Single mutations in a minibinder against flagellar assembly factor FliW

The target was FliW, a flagellar assembly factor from Bacillota. The site consisted mostly of loops, supported by a few strand residues, and combined hydrophobic side chains with charged groups and accessible backbone. All structures and binding effects described here were computed, and none was measured.

Target sequence: MLIKTKFLGEVEMDEKNILVFPEGILGFEDSRKFILLPIPGNDIFQVLQDVEHDYVSFIVTDPWKFKEDYDVEVPDEELLKINIVKKEQIGVMGIVTLSDVFEKSTLNLLAPVILNTEHLMGRQYVLNQAGYSTKYPLFEKKEETSHADS

Starting sequence of the 77-residue minibinder: MTLEELASMLMFKQMALEQRGGLTPEEIEREVLELGERVKSELSEEDRRKYERVYEEYVRRGEDILSFIKLLVKAAQ

Folding the sequences together gives this model.
Amino acid sequence: MLIKTKFLGEVEMDEKNILVFPEGILGFEDSRKFILLPIPGNDIFQVLQDVEHDYVSFIVTDPWKFKEDYDVEVPDEELLKINIVKKEQIGVMGIVTLSDVFEKSTLNLLAPVILNTEHLMGRQYVLNQAGYSTKYPLFEKKEETSHADS
Amino acid sequence: MTLEELASMLMFKQMALEQRGGLTPEEIEREVLELGERVKSELSEEDRRKYERVYEEYVRRGEDILSFIKLLVKAAQ
């Protein structure tokens, strides 16, 4: 199956890898079918691409790569909305907002994308936990300095 | 730096500029190409020659900046 993407051009993909988002993504509720696409030369970020709208795409990443103590608590009733019934089914991604100075790009830790990796469903969920930012810096600048070399 | 890594840098730059808005396609193209010219010296000699050949092909085709980035990715494989 051949799909059009704004930033990767035309991409051949297997229809069985489609992720169904029954409610879409916040602000893009009409975008309900996505595929994860690799970015050549970059194994930290991926493109979450709307398969039906070439101009709808999101840069996503593993939030634990940027915040090791990230803690995602989702009530069981919310997990059931995408048929998650066991922990092994759960995937988590964060949506990145790119800056034209890449080091100033940010990660939305407050509203991660939750995936059922077995049944290929997903939804964006706003965490009830206090303190997570929608604009967490991808490149953490230490507020307290213990060493200058890193 | 590999040619693929350079191509991903250019893609991220393009995406960021499009999200910011207020730039014409020609202005975005110029910014992306200026970045490529600035960092190509960090490529191996072989990858720098590939970059230059892709740039010449891109100019000859008269296509958009997405085409340049895709040609870079293809040349890196």
């Amino acid at each position: 199956m051949l799909i059009k993407t704004k930033f990767l051009g035309e991409v051949e993909m297997d229809e069985k890898n489609i992720l169904v988002f029954p409610e879409g993504i916040l602000g893009f509720e009409d975008s309900r079918k996505f595929i994860l696409l690799p970015i050549p030369g970059n194994d930290i970020f991926q493109v979450l691409q709307d398969v039906e709208h070439d101009y709808v795409s999101f840069i996503v990443t593993d939030p634990w790569k940027f915040k090791e103590d990230y803690d995602v608590e989702v009530p069981d009733e919310e997990l059931l909305k995408i048929n998650i019934v066991k922990k092994e089914q759960i995937g988590v991604m964060g949506i990145v907002t790119l800056s034209d100075v890449f080091e100033k790009s940010t990660l939305n830790l407050l509203a991660p994308v939750i995936l059922n990796t077995e049944h290929l469903m997903g939804r964006q969920y706003v965490l009830n936990q206090a303190g997570y930012s929608t604009k967490y810096p991808l490149f953490e600048k230490k507020e307290e300095t213990s060493h200058a070399d890193s | 730096m590999t040619l693929e890594e350079l191509a991903s840098m250019l893609m991220f730059k393009q995406m960021a500029l499009e999200q910011r808005g207020g730039l014409t396609p020609e202005e975005i193209e110029r910014e992306v190409l200026e970045l490529g010219e600035r960092v190509k010296s960090e490529l191996s000699e072989e990858d720098r020659r590939k970059y230059e050949r892709v740039y010449e092909e891109y100019v000859r085709r008269g296509e958009d900046i997405l085409s340049f980035i895709k040609l870079l990715v293809k040349a890196a494989q």

The binder's first helix lay against the target loops around Phe7, Ile39 and Leu98, while its fourth helix met target Phe7, Gly9 and Pro40. Each candidate carried one mutation and was compared with the reference, meaning the best design up to that point.

The p.Phe12Leu variant showed improved predicted binding to FliW. In helix 1 of the binder, Phe12 had contacted target Ile39, Asn42, Phe45, Leu98 and Phe102, whereas leucine kept only Phe45, Leu98 and Phe102. The smaller side chain probably fitted this hydrophobic patch more comfortably, despite reaching less of the target. The candidate became the reference.

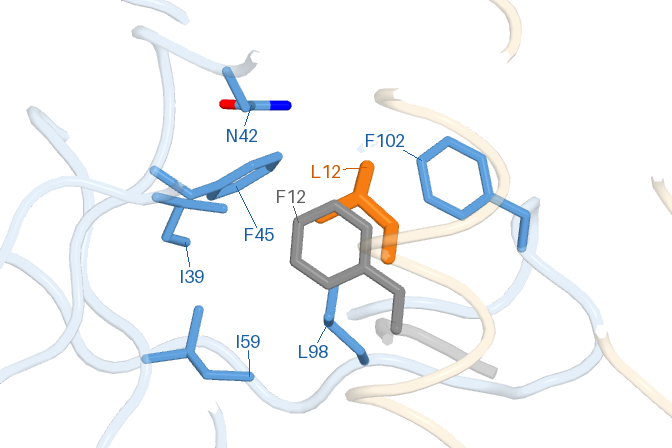
Binder p.Phe12Leu, with the old side chain in gray, the new one in orange, and target Ile39, Asn42, Phe45, Leu98 and Phe102 in blue. Throughout, dashed lines are the polar contacts of just the one model drawn; only those that persist from model to model count as bonds in the text.

Carrying p.Gln19Tyr, the binder was predicted to bind far worse than the reference. Gln19 in helix 1 had rested against target Phe7 and hydrogen-bonded to the backbone of target Leu98. The variant could not be placed reliably on FliW. A rigid, bulky tyrosine was presumably unable to reproduce the amide's bond in the space available, and glutamine was retained.

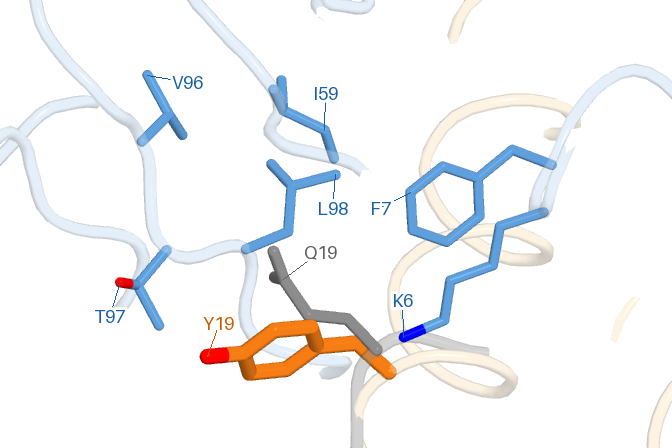
Binder p.Gln19Tyr with target Phe7, Ile59 and Leu98.

For p.Leu66Val, the computed affinity was an improvement over the reference. Both side chains at this helix 4 position touched target Leu8, but elsewhere binder Gln14 gained a hydrogen bond to the backbone of target Phe7. The shorter valine may have let the binder settle more favorably against that loop. The mutation was carried forward alongside p.Phe12Leu.

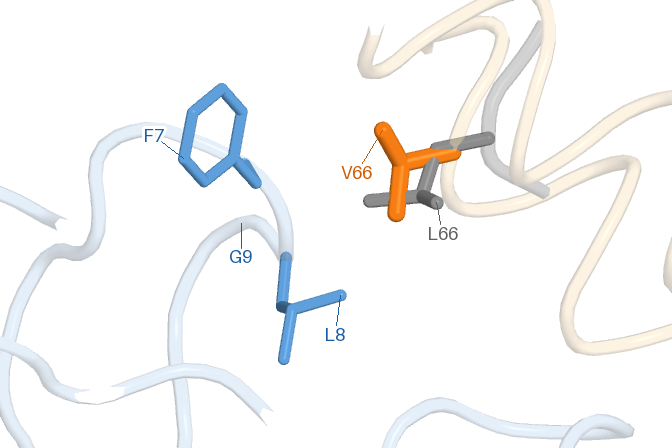
Binder p.Leu66Val beside target Phe7, Leu8 and Gly9.

With the reversion p.Leu12Phe, predicted affinity for the target worsened. The restored ring again reached target Ile39 and Asn42, while binder Ala16 lost its contact with target Ser99. This suggested that extra bulk at position 12 disturbed the seating of the next helical turn. Leucine stayed in the reference.

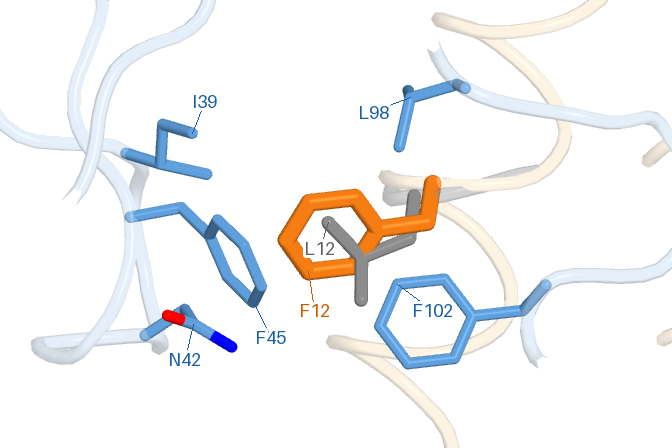
Binder p.Leu12Phe among target Ile39, Asn42, Phe45, Leu98 and Phe102.

The p.Val73Met variant showed greatly reduced binding in the prediction. Val73 in helix 4 had sat against target Pro40 and Gly41, and no dependable complex was obtained with methionine. A proline-glycine stretch offers a shallow surface close to the backbone, which likely suited compact valine better than a long side chain. The mutation was dropped.

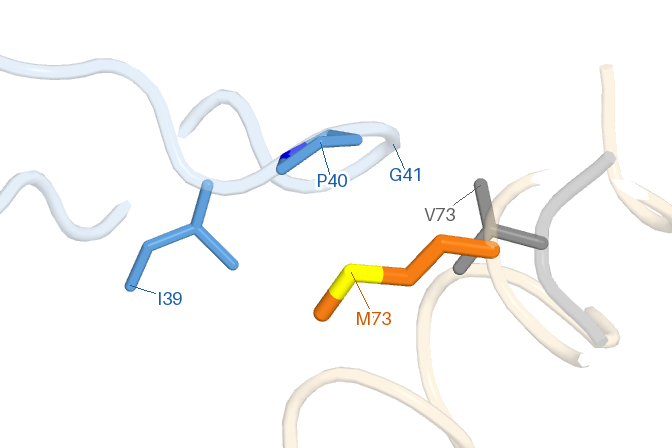
Binder p.Val73Met near target Ile39, Pro40 and Gly41.

Carrying p.Leu17Phe, the binder was expected to bind much like the reference. Leu17 in helix 1 had only grazed target Asp100, and phenylalanine made fuller contact with it. A nonpolar ring has little to offer a carboxylate, which may explain why the added contact brought no clear benefit. The reference was unchanged.

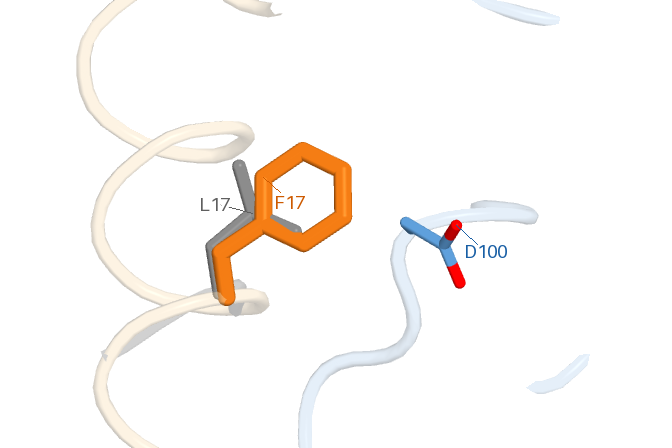
Binder p.Leu17Phe next to target Asp100.

For p.Met15Leu, the modelled affinity marked a steep decline from the reference. Met15 in helix 1 had bridged target Phe7, Ile39 and Ile59, whereas the variant's position on FliW was uncertain. Although leucine is also hydrophobic, it is shorter and branched, and probably lacked the reach and flexibility to fit among these residues. Methionine was kept.

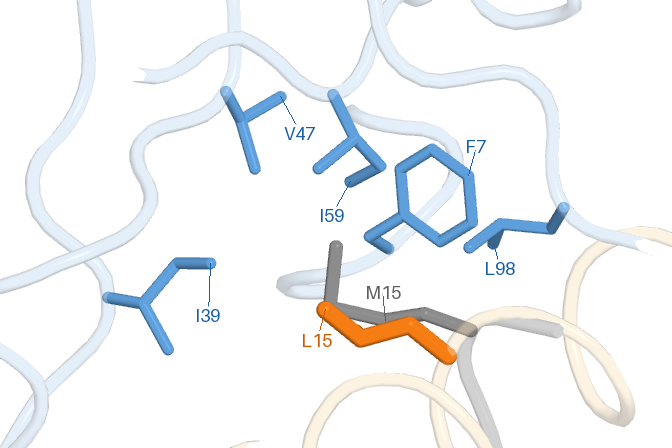
Binder p.Met15Leu among target Phe7, Ile39, Val47, Ile59 and Leu98.

With p.Glu18Phe, computed affinity for the target worsened. Glu18 in helix 1 had formed a salt bridge with target Lys6 in the starting design, but in the reference it contacted only target Phe7. Phenylalanine lay against both Lys6 and Phe7, so the contacts alone did not explain the decline. The large ring may have fitted awkwardly, and it was not adopted.

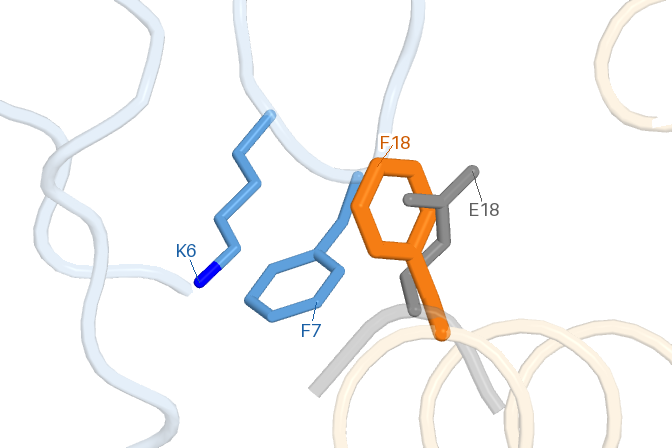
Binder p.Glu18Phe beside target Lys6 and Phe7.

The p.Arg20Tyr variant showed much weaker predicted binding. Arg20 in helix 1 had formed a salt bridge with target Asp100, and the tyrosine variant yielded no trustworthy binding arrangement. Losing the positive charge opposite this acidic loop residue was the likely cause, although the shape of the ring could also have contributed. Arginine remained.

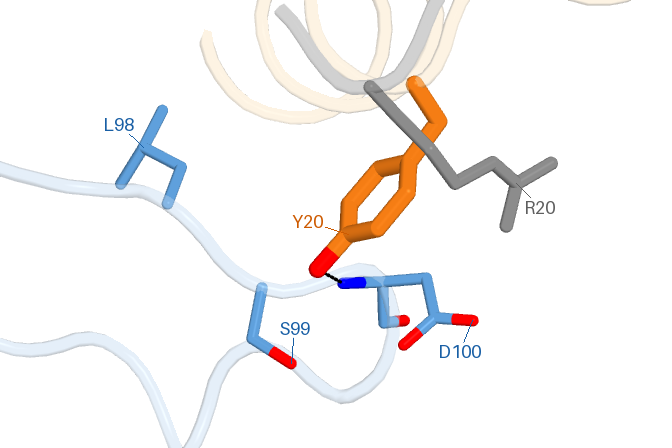
Binder p.Arg20Tyr with target Leu98, Ser99 and Asp100.

Carrying p.Leu12Asn, the binder was computed to bind far worse than the reference. Leu12 had nestled against target Phe45, Leu98 and Phe102, and with asparagine the complex could not be modelled with confidence. Asparagine is branched much like leucine, but its amide needs hydrogen-bond partners that these nonpolar side chains would not supply. The candidate was set aside.

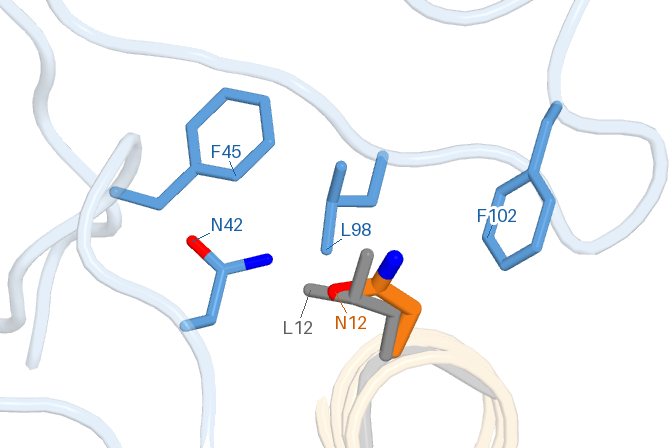
Binder p.Leu12Asn, superimposed on the earlier design's pose, with target Asn42, Phe45, Leu98 and Phe102.

For p.Lys70Ile, the predicted affinity fell far below that of the reference. Lys70 in helix 4 had donated a hydrogen bond to the backbone of target Leu8. No reliable placement emerged for the variant, plausibly because isoleucine had neither the length nor the amino group to make that bond. Lysine was retained.

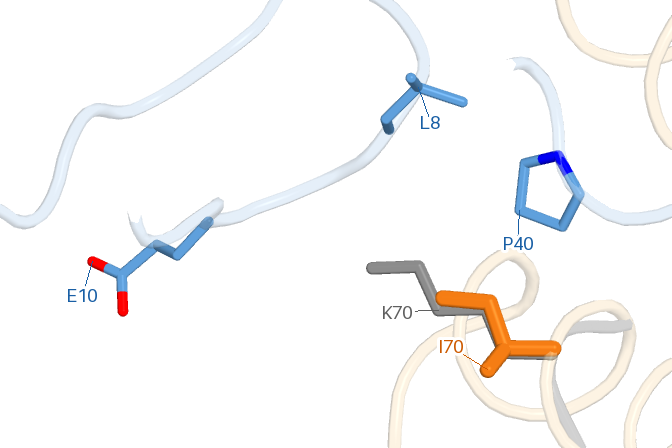
Binder p.Lys70Ile near target Leu8, Glu10 and Pro40.

With p.Glu18Ile, modelled affinity for the target improved. Where glutamate had touched only target Phe7, isoleucine also met target Lys6. Phenylalanine had reached the same residues and fared worse, so shape appeared to matter: a compact aliphatic group may have fitted better against the Phe7 ring and the hydrocarbon stem of Lys6. This candidate became the reference.

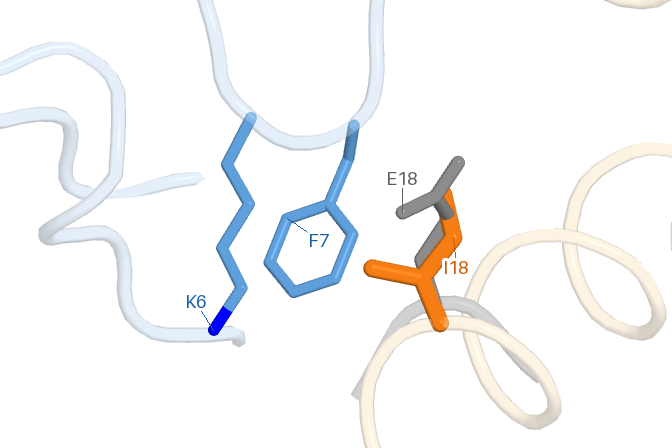
Binder p.Glu18Ile beside target Lys6 and Phe7.

The p.Leu12Gln variant showed sharply reduced predicted binding. Glutamine kept the contact with target Phe102 but lost those with Phe45 and Leu98. Binder Met15 now reached target Leu98, evidently without making up the loss. As with asparagine, a polar amide seemed poorly matched to this hydrophobic patch, and the mutation was discarded.

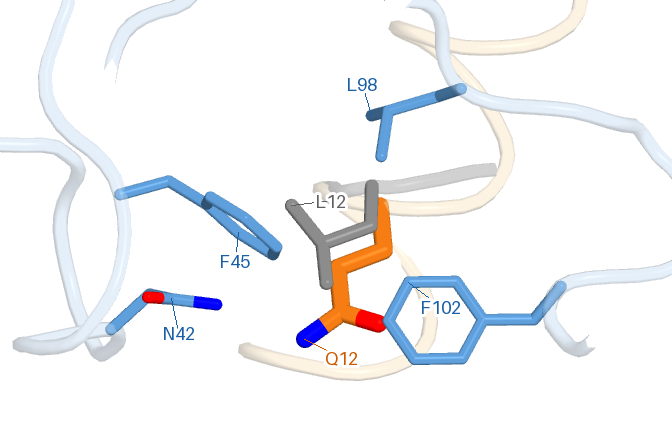
Binder p.Leu12Gln with target Asn42, Phe45, Leu98 and Phe102.

Carrying p.Leu12Lys, the binder was expected to bind much more weakly than the reference. Its orientation on the target was left in doubt. In leucine's place, lysine would have brought a charged amino group toward target Phe45, Leu98 and Phe102, where shedding its surrounding water would probably have been costly. Leucine again stayed.

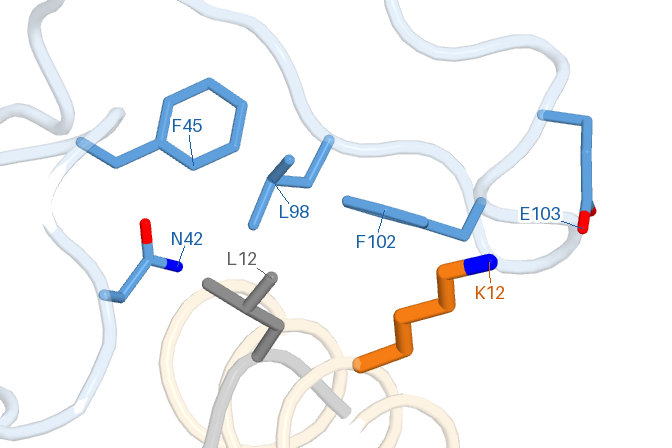
Binder p.Leu12Lys among target Asn42, Phe45, Leu98, Phe102 and Glu103.

For p.Met11Glu, the computed affinity showed a large decline from the reference. Met11 in helix 1 had lain across target Leu8, Ile39 and Pro40, and the glutamate variant gave no well-defined complex. A carboxylate was presumably a poor substitute for methionine on this nonpolar surface, which offered no countercharge. The reference stood.

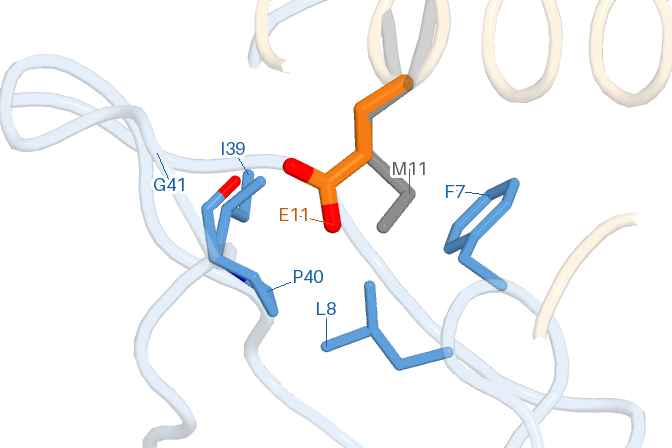
Binder p.Met11Glu, superimposed on the earlier design's pose, with target Phe7, Leu8, Ile39 and Pro40.

With p.Gln14Trp, predicted affinity for the target worsened greatly. Tryptophan at this helix 1 position leaned on target Phe7, but glutamine's hydrogen bond to that residue's backbone was gone. Binder Val66 also lost contact with target Leu8, and binder Lys70 lost a hydrogen bond to the backbone of target Glu10. The bulky indole may therefore have loosened helix 4 as well. The mutation was not kept.

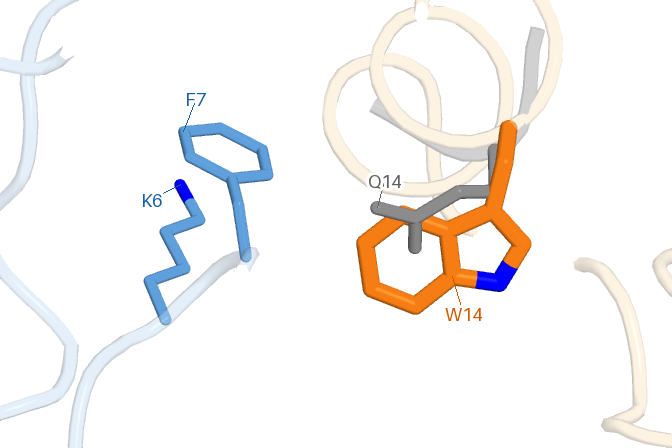
Binder p.Gln14Trp next to target Lys6 and Phe7.

The best design overall was p.Phe12Leu + p.Glu18Ile + p.Leu66Val. It was predicted to bind far better than the starting design, and its interface was modelled with confidence.

Final sequence: MTLEELASMLMLKQMALIQRGGLTPEEIEREVLELGERVKSELSEEDRRKYERVYEEYVRRGEDIVSFIKLLVKAAQ

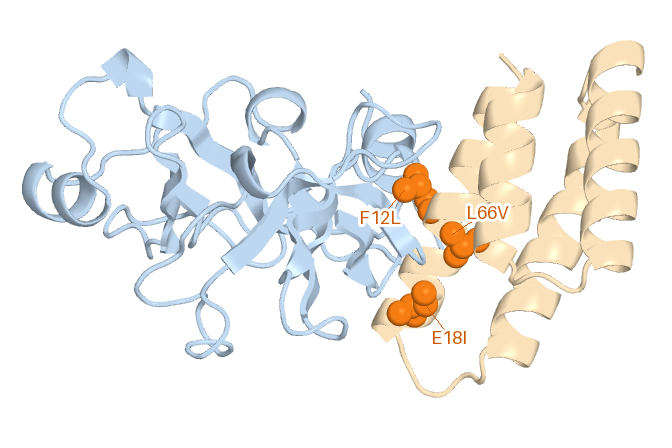
The whole final complex, with FliW in pale blue, the binder in pale orange, and the side chains that differ from the start as orange spheres.

Taken together, the predictions favored a hydrophobic center on helix 1, closely matched in shape to FliW. Binder Met11 covered target Leu8, Ile39 and Pro40, and the flexible Met15 reached target Phe7, Ile39 and Ile59. Medium-sized aliphatic side chains did best at binder positions 12 and 18, with leucine against target Phe45, Leu98 and Phe102, and isoleucine against target Lys6 and Phe7. On helix 4, compact valines were preferred at position 66, facing target Leu8, and position 73, facing target Pro40 and Gly41.

Around this center, the predictions favored polar side chains with specific partners: binder Gln14, Gln19 and Lys70 for hydrogen bonds to the target backbone, and Arg20 for a salt bridge with target Asp100. They disfavored trading those residues for aromatic or aliphatic ones, placing charge at binder position 11 or polarity at 12, branching the side chain at 15, and lengthening it at 73. Added aromatic bulk brought no predicted gain wherever it was tried, even when it touched more of the target.